# Nanobody mutations against Nosema transcription factor IWS1

The starting design was a 121-residue nanobody, with all three CDR loops set against a largely helical face of Nosema transcription factor IWS1. All structures and binding outcomes here were computed, not measured. Numbering runs sequentially along each chain, without an antibody scheme.

Target: MDPPLNSIKDFLISCSEDDNKSNKSSKPATKKLENLDLFTKTLLNKKNQDILLDDNILGVVRMWLEPLPDKTLPNINIRKRLLEILKVINVDKNHLLESGIGKIVHFYSLNPKENVEIKRLALEIIQKWTRRVVE

Starting nanobody: QVQLVESGGGLVQAGGSLRLSCAASGFTISDSIIWWYRQAPGKEREWVAAILDDGGNTWYADSVKGRFTISRDNAKNTVYLQMNSLKPEDTAVYYCNVHSEFLGLYIYSYWGQGTQVTVSA

A model of the two together, with the target as the first chain:
Amino acid sequence: MDPPLNSIKDFLISCSEDDNKSNKSSKPATKKLENLDLFTKTLLNKKNQDILLDDNILGVVRMWLEPLPDKTLPNINIRKRLLEILKVINVDKNHLLESGIGKIVHFYSLNPKENVEIKRLALEIIQKWTRRVVE
Amino acid sequence: QVQLVESGGGLVQAGGSLRLSCAASGFTISDSIIWWYRQAPGKEREWVAAILDDGGNTWYADSVKGRFTISRDNAKNTVYLQMNSLKPEDTAVYYCNVHSEFLGLYIYSYWGQGTQVTVSA
Repeated sequence: MDPPLNSIKDFLISCSEDDNKSNKSSKPATKKLENLDLFTKTLLNKKNQDILLDDNILGVVRMWLEPLPDKTLPNINIRKRLLEILKVINVDKNHLLESGIGKIVHFYSLNPKENVEIKRLALEIIQKWTRRVVE
Repeated sequence: QVQLVESGGGLVQAGGSLRLSCAASGFTISDSIIWWYRQAPGKEREWVAAILDDGGNTWYADSVKGRFTISRDNAKNTVYLQMNSLKPEDTAVYYCNVHSEFLGLYIYSYWGQGTQVTVSA
């Protein structure tokens, strides 16, 4: 029996909250990086993907992509892997509206300080989502 | 009609301060992504500062970090750029750029006409 999906979601939220707390205290923020494989595996599991999307898992992806309290970005592996996943999963406009993820991805696409590959990946995601939402 | 109007530019001596304003009409800036850019004569436009959200997630170019502060006042539908310790190298036309939300995406981009800042030695 797989763990309940809401338990996994709550745990992933806690990873982001713990990292923010650690960062405010000038301590290493390692929870997201330690659990990135769990998140990516969970997001790519086709069996549960639509259920998670309808339960706003993209809101958790947004939390993991947002700047830390000290205004630094998450570890580059977190940024790259989550954007790679966003490029391949199919989302609808309600998923985008509920999560607010479009804002952080749009910021990544325009951020002059971002890694060139990650910036290009974010732009490709925005273009894909724009075509789907506009049509 | 959608409009962004920058103001607050002018002539100031090195070491001085100016506060630029960018007032929006015809749309709401709350929760928008907002950028300031500048362009000196004969140079390419360069990014200066950004504010990502209403919670004060701000970003700055290295050349202005510690001297400039971007902020927003959603009640006045206005964005500000506080510029302190100004240098002759800060001389440029300053533009605000706002990306507004459409169906969960921030694809619509609005530009002001610019305000001149001149910093004398």

In CDR1, Asp31 formed a salt bridge with target Lys103, while Ile33 and Trp35 covered target Lys103, His106, Phe107 and Leu110. CDR2 lay against target Pro67, Lys71 and Phe107. In CDR3, His99 and Tyr106 held target His106, and Leu103, Leu105 and Ile107 met the patch around target Thr130 and Val133. Framework residues reached target Pro112 and Lys113. This design was the first lead.

## Asp31Ser/His99Tyr/Phe102Ser/Leu103Ile

These mutations greatly loosened the nanobody's predicted grip. Ser31 removed the charge paired with target Lys103, Tyr99 put a larger ring beside target His106, and Ile103 reshaped the side chain facing target Val133. Phe102 had made no steady contact. The candidate found no reliable pose, leaving the cause unresolved.

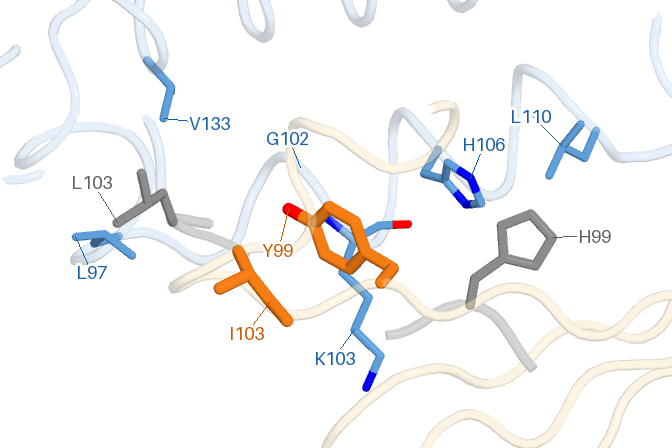
His99Tyr and Leu103Ile near target His106, Leu110 and Val133, with old side chains gray, new ones orange and target residues blue. The close-ups each come from a single predicted structure, whose polar contacts are dashed; the text goes by what most predictions agree on, which may be fewer bonds.

## Asp31Glu/Gly104Ala/Leu105Phe

This variant of the current lead was predicted to bind far more weakly, and could not be placed confidently. Glu31 kept its charge but lengthened it, and Ala104 added a methyl near target Leu96 and Leu97. Phe105 may have been too bulky for leucine's place against target Trp129, Thr130 and Val133.

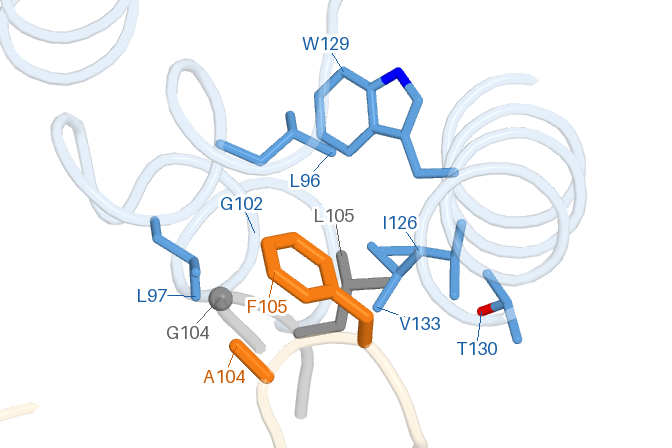
Leu105Phe and Gly104Ala near target Leu96, Leu97 and Trp129.

## Thr58Pro/Leu105Thr/Ile107Leu

The prediction for these mutations was a large setback, with no dependable pose. Pro58 constrained the CDR2 backbone, Thr105 offered a small polar group to a mostly hydrophobic patch, and Leu107 altered the branching against target Thr130. Any of them could have been responsible.

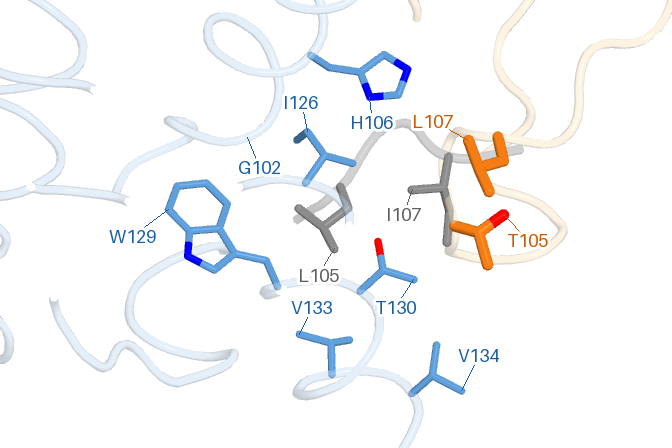
Leu105Thr and Ile107Leu, overlaid on the lead's pose, near target Trp129, Thr130 and Val133.

## Thr58Leu

Thr58Leu left the modelled grip about as it was. Both side chains only grazed target Lys71, so the extra hydrophobic surface apparently had little to bury against. The mutation was not kept.

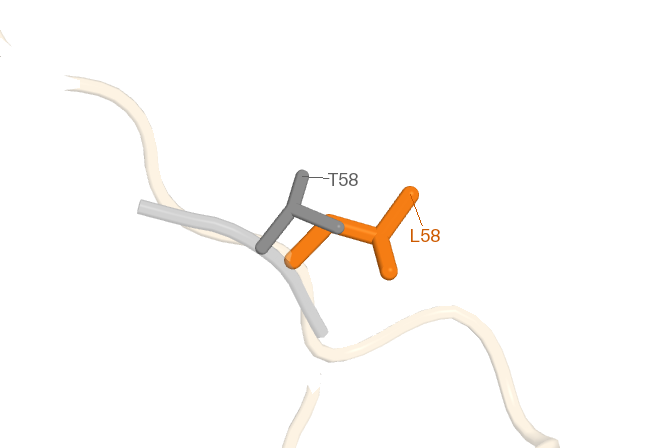
Thr58Leu, with no target residue close enough to draw.

## Asp31Gln/Trp35Leu/Gly104Tyr

This candidate was a stronger predicted binder and became the current lead. Gln31 replaced the salt bridge to target Lys103 with a hydrogen bond and kept the backbone bond. Leu35 gave up tryptophan's packing, whereas Tyr104 rested on target Lys93, Leu96 and Leu97, which glycine had at most brushed.

Nearby, binder Ile33 reached target Phe107, binder Leu52 and Asn57 gained target Pro67, and binder Leu105 left target Leu96. The new packing plausibly outweighed the losses, though no mutation was isolated.

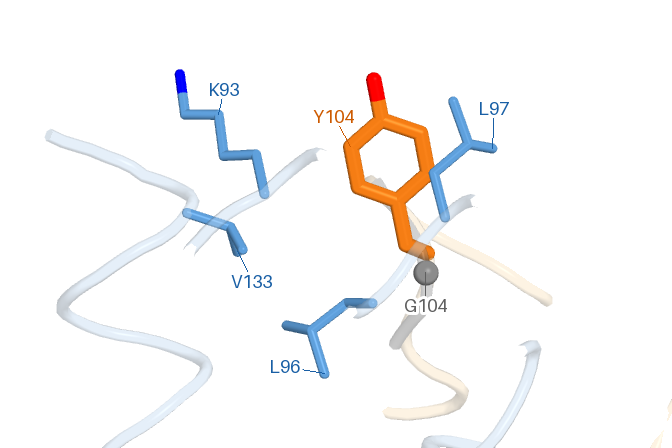
Gly104Tyr beside target Lys93, Leu96 and Leu97.

## Ile33Tyr/His99Leu/Leu105Trp/Tyr106Asp

This set was a major predicted setback, and the pose became uncertain. Tyr33 and Trp105 added bulk where side chains already packed against the target. Leu99 could not keep histidine's hydrogen bond to target His106, and Asp106 removed the ring lying on target Lys103 and His106.

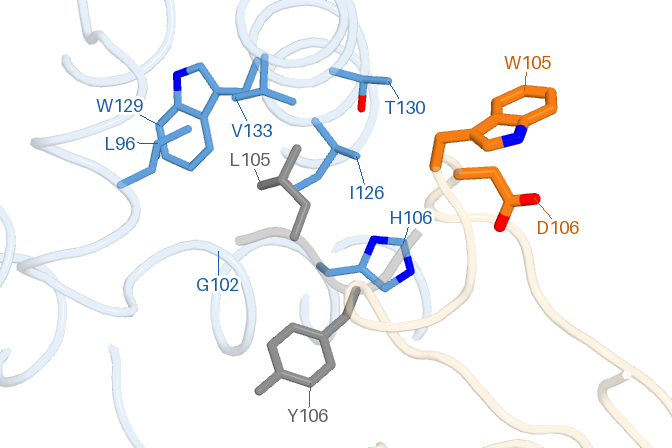
Leu105Trp and Tyr106Asp, overlaid on the lead's pose, near target His106 and Trp129.

## Leu35Trp/His99Leu/Tyr104Gly/Tyr106Phe

With these mutations the computed grip loosened sharply, and no trustworthy pose emerged. Positions 35 and 104 merely regained their starting residues, and Phe106 kept its ring. Losing His99's hydrogen bond to target His106 was therefore a reasonable but unproven suspect.

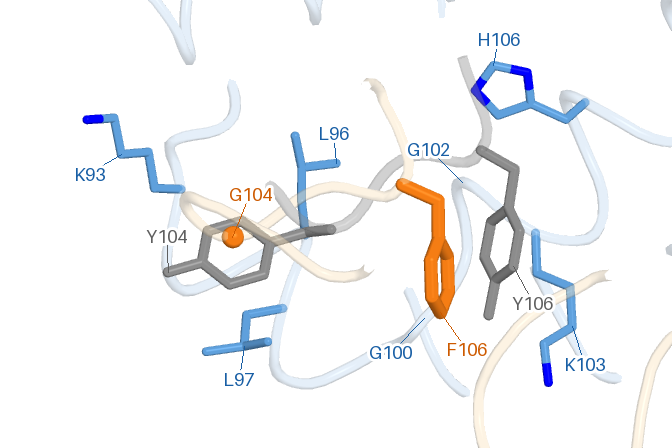
Tyr106Phe and Tyr104Gly near target Leu97, Lys103 and His106.

## Leu35Phe/Asn57Thr/Leu103Gln/Tyr104Val

This candidate was expected to bind much more weakly than the current lead. Phe35 enlarged the side chain near target Leu110, and Thr57 removed the amide bonded to target Lys71. Gln103 put a polar group against target Val133, while Val104 shortened the reach toward target Leu96 and Leu97. Without a settled pose, their effects could not be separated.

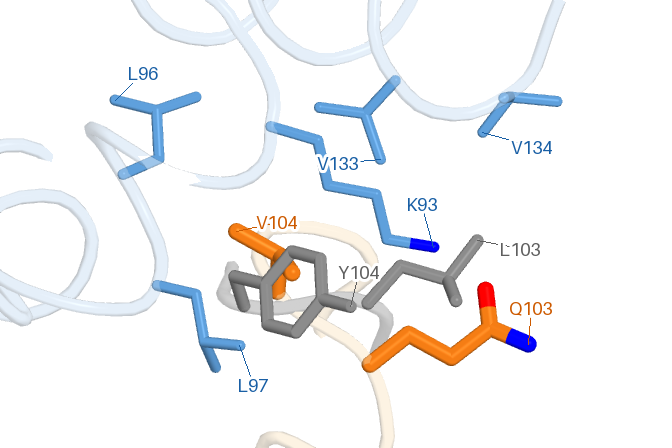
Tyr104Val and Leu103Gln near target Leu96, Leu97 and Val133.

## Tyr104Gly/Tyr106Phe/Ile107Ser

The modelled result was a large setback. Phe106 kept tyrosine's packing and its backbone hydrogen bond to target His106, suggesting the hydroxyl was dispensable. However, Gly104 scarcely reached target Leu96 and Leu97, Ser107 lost isoleucine's hold on target His106 and Thr130, and binder Leu52 left target Pro67. These combined losses may explain the drop.

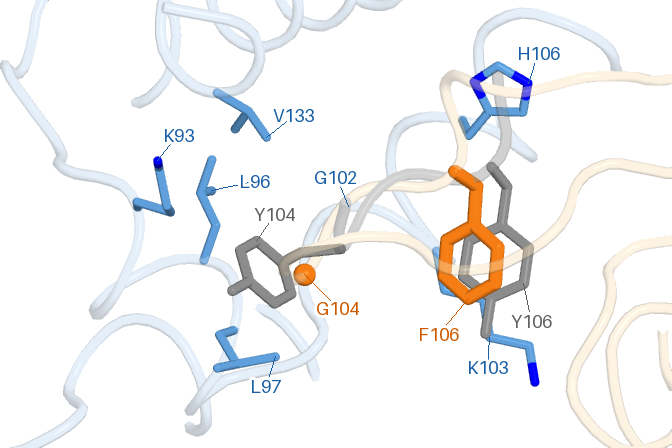
Tyr104Gly and Tyr106Phe near target Leu96, Leu97 and His106.

## Tyr104Arg/Leu105Val/Ile107Leu

These mutations loosened the predicted grip. Arg104 retained only target Leu97, the shorter Val105 no longer reached target Trp129, and Leu107 traded target His106 for Val134. Binder Gln31 also lost its backbone bond to target Lys103. Thinner hydrophobic coverage by CDR3 probably contributed.

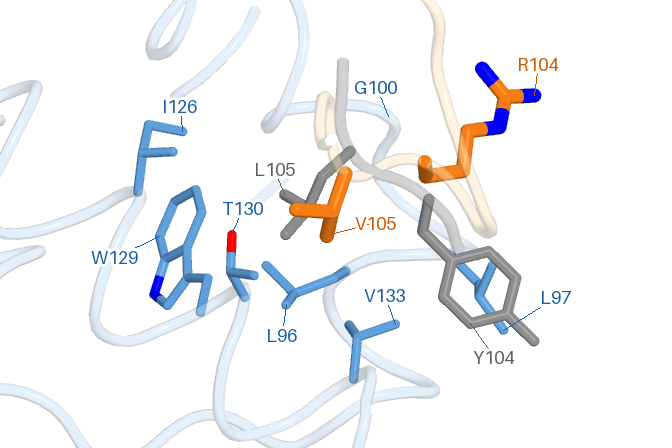
Tyr104Arg and Leu105Val near target Leu97, Trp129 and Val133.

## Gln31Asp/Leu52Met/His99Asp/Tyr104Gly

This variant was a far weaker binder in the prediction. Asp31 did not recover its original salt bridge, and binder Asp53 paired with target Lys103 instead. Met52 lost target Pro67, Asp99 still bonded to target His106 but lost Leu110, and Gly104 surrendered tyrosine's packing. The new salt bridge seemingly could not offset so much lost contact.

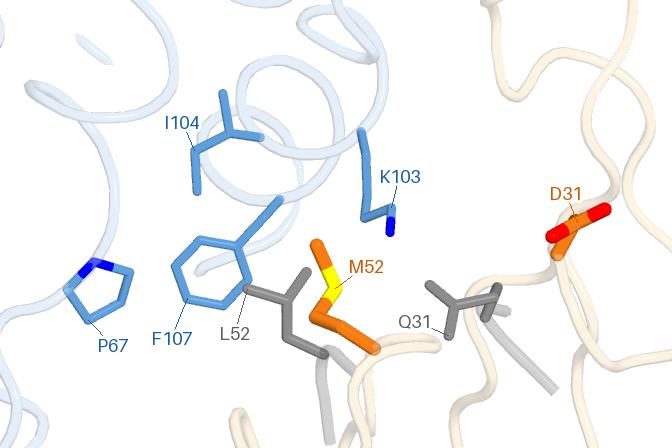
Leu52Met and Gln31Asp near target Pro67, Lys103 and Phe107.

## Gly56Asn

Gly56Asn was a severe predicted setback. Where glycine had grazed target Lys71, Asn56 made a backbone hydrogen bond, and binder Asp53 gained a salt bridge to target Lys103. Meanwhile, binder Gln31 lost its backbone bond and binder Leu52 left target Pro67. These exchanges hardly explained so large a drop; CDR2 may have relied on glycine's backbone freedom.

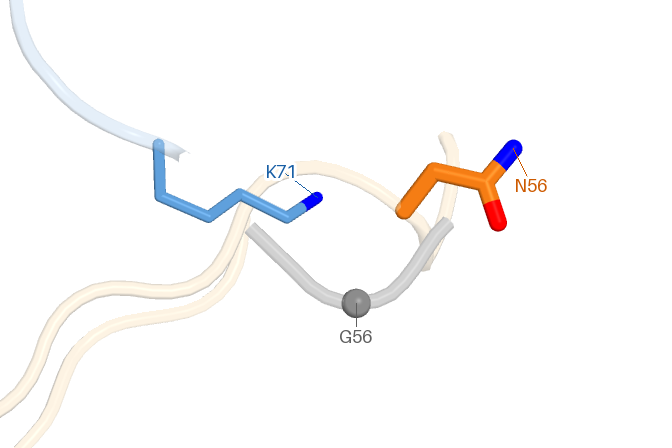
Gly56Asn beside target Lys71.

## Leu103Phe/Tyr106Phe/Ile107Ser

These mutations greatly loosened the expected grip and left no convincing pose. Phe103 enlarged the side chain at target Val133, Phe106 dropped a hydroxyl, and Ser107 again removed the hydrophobic group that had met target His106 and Thr130.

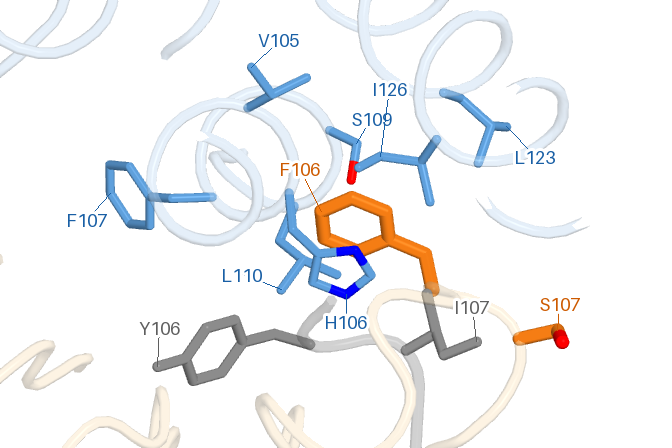
Tyr106Phe and Ile107Ser, overlaid on the lead's pose, near target His106, Phe107 and Leu110.

## Leu52Tyr

Leu52Tyr gave a stronger predicted binder, which became the current lead. Tyr52 kept leucine's contacts with target Pro67, Lys103 and Phe107, extended them to Glu66 and Ile104, and hydrogen-bonded to Glu66 and, through its backbone, Lys103. A ring tipped with a hydroxyl appeared to suit this hydrophobic site with an acidic edge, even though binder Asp53 now sat near the like-charged target Glu66.

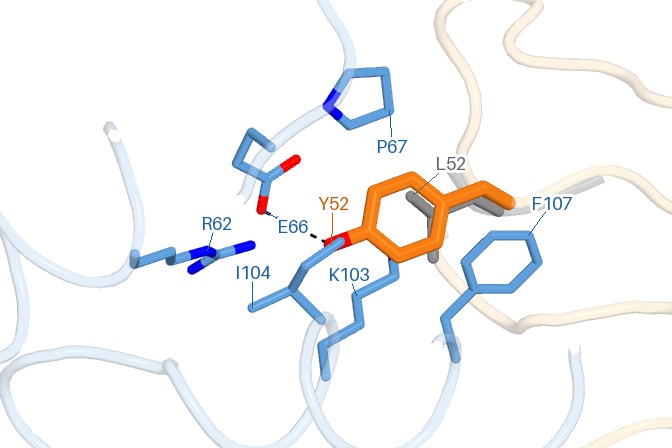
Leu52Tyr among target Glu66, Pro67, Lys103, Ile104 and Phe107.

## Ile33Val/Asp53Tyr/Gly55Lys/Tyr104Phe

The computed outcome was a large setback. Tyr53 relieved the charge repulsion with target Glu66, and Phe104 still covered target Leu96 and Leu97. But Val33 fell short of target Lys103 and Phe107, Lys55 lost glycine's backbone bond to target Lys71, and binder Tyr52 let go of target Glu66. The damage thus seemed to lie in CDR1 and CDR2.

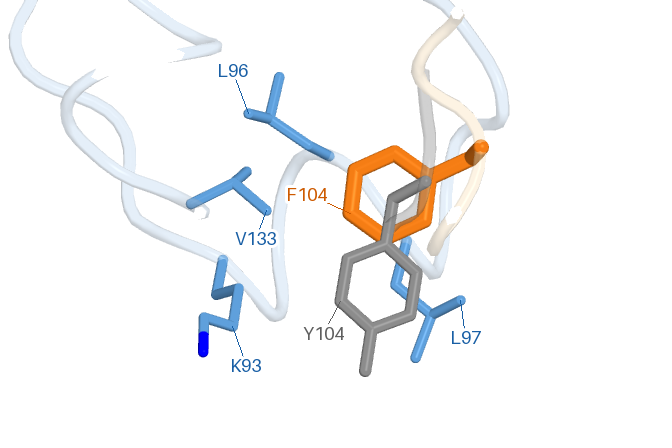
Tyr104Phe beside target Lys93, Leu96 and Leu97.

## Leu35Phe/Phe102Tyr/Tyr104Gly/Tyr106Phe

These mutations tightened the predicted grip and were kept. Phe35 packed against target Phe107 and Leu110, where leucine had only brushed the latter. Tyr102, like phenylalanine, stayed off the target, Gly104 gave up tyrosine's packing, and Phe106 preserved its contacts. Binder Tyr52 left target Pro67 but gained a hydrogen bond to the backbone of target Ile104.

Restored aromatic packing at position 35 was a plausible, untested explanation. Tyr104Gly/Tyr106Phe had earlier fared badly alongside Ile107Ser and without Tyr52, so its value apparently depended on context.

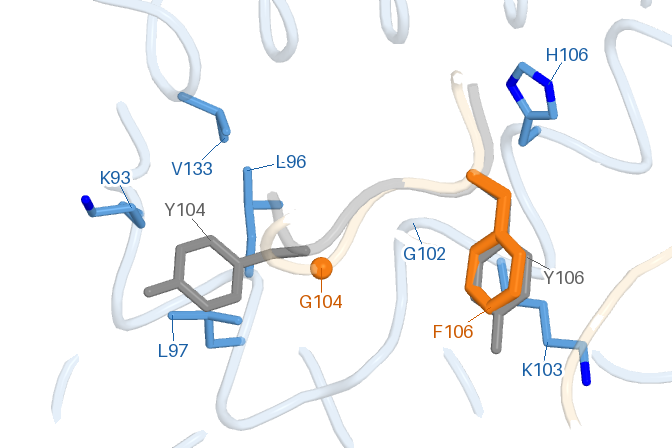
Tyr106Phe and Tyr104Gly near target Leu97, Lys103 and His106.

## The resulting design

This last candidate was the best overall, with a confidently modelled interface and far better predicted binding than the start. Its net mutations were Asp31Gln/Trp35Phe/Leu52Tyr/Phe102Tyr/Tyr106Phe.

Final nanobody: QVQLVESGGGLVQAGGSLRLSCAASGFTISQSIIFWYRQAPGKEREWVAAIYDDGGNTWYADSVKGRFTISRDNAKNTVYLQMNSLKPEDTAVYYCNVHSEYLGLFIYSYWGQGTQVTVSA

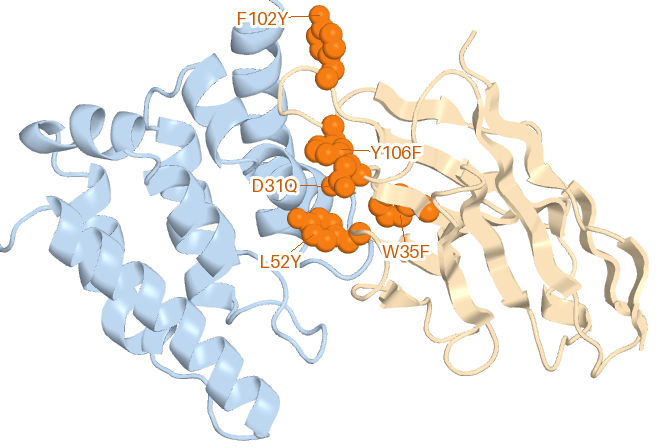
The final complex, with the target pale blue, the binder pale orange and side chains differing from the start as orange spheres.

## What the target wants

The predictions favored close packing around target Lys103, His106, Phe107 and Leu110, supplied by binder Ile33, an aromatic at 35, His99 and an aromatic at 106. The clearest single gain was binder Tyr52, which joined ring packing to a hydrogen bond with target Glu66. Neutral Gln31 sufficed at target Lys103. Aliphatic Leu103 and Leu105 covered the patch around target Val133, while framework Trp47, Tyr60 and Asp62 held the target loop at Pro112 and Lys113.

The predictions also favored keeping binder Gly56, where asparagine alone was very costly. Every candidate that altered binder Ile33, His99, Leu103, Leu105 or Ile107 fared worse, although always with accompanying mutations, so changes there call for caution. Binder position 58 tolerated leucine, and position 104 could carry tyrosine or glycine depending on the rest of the design.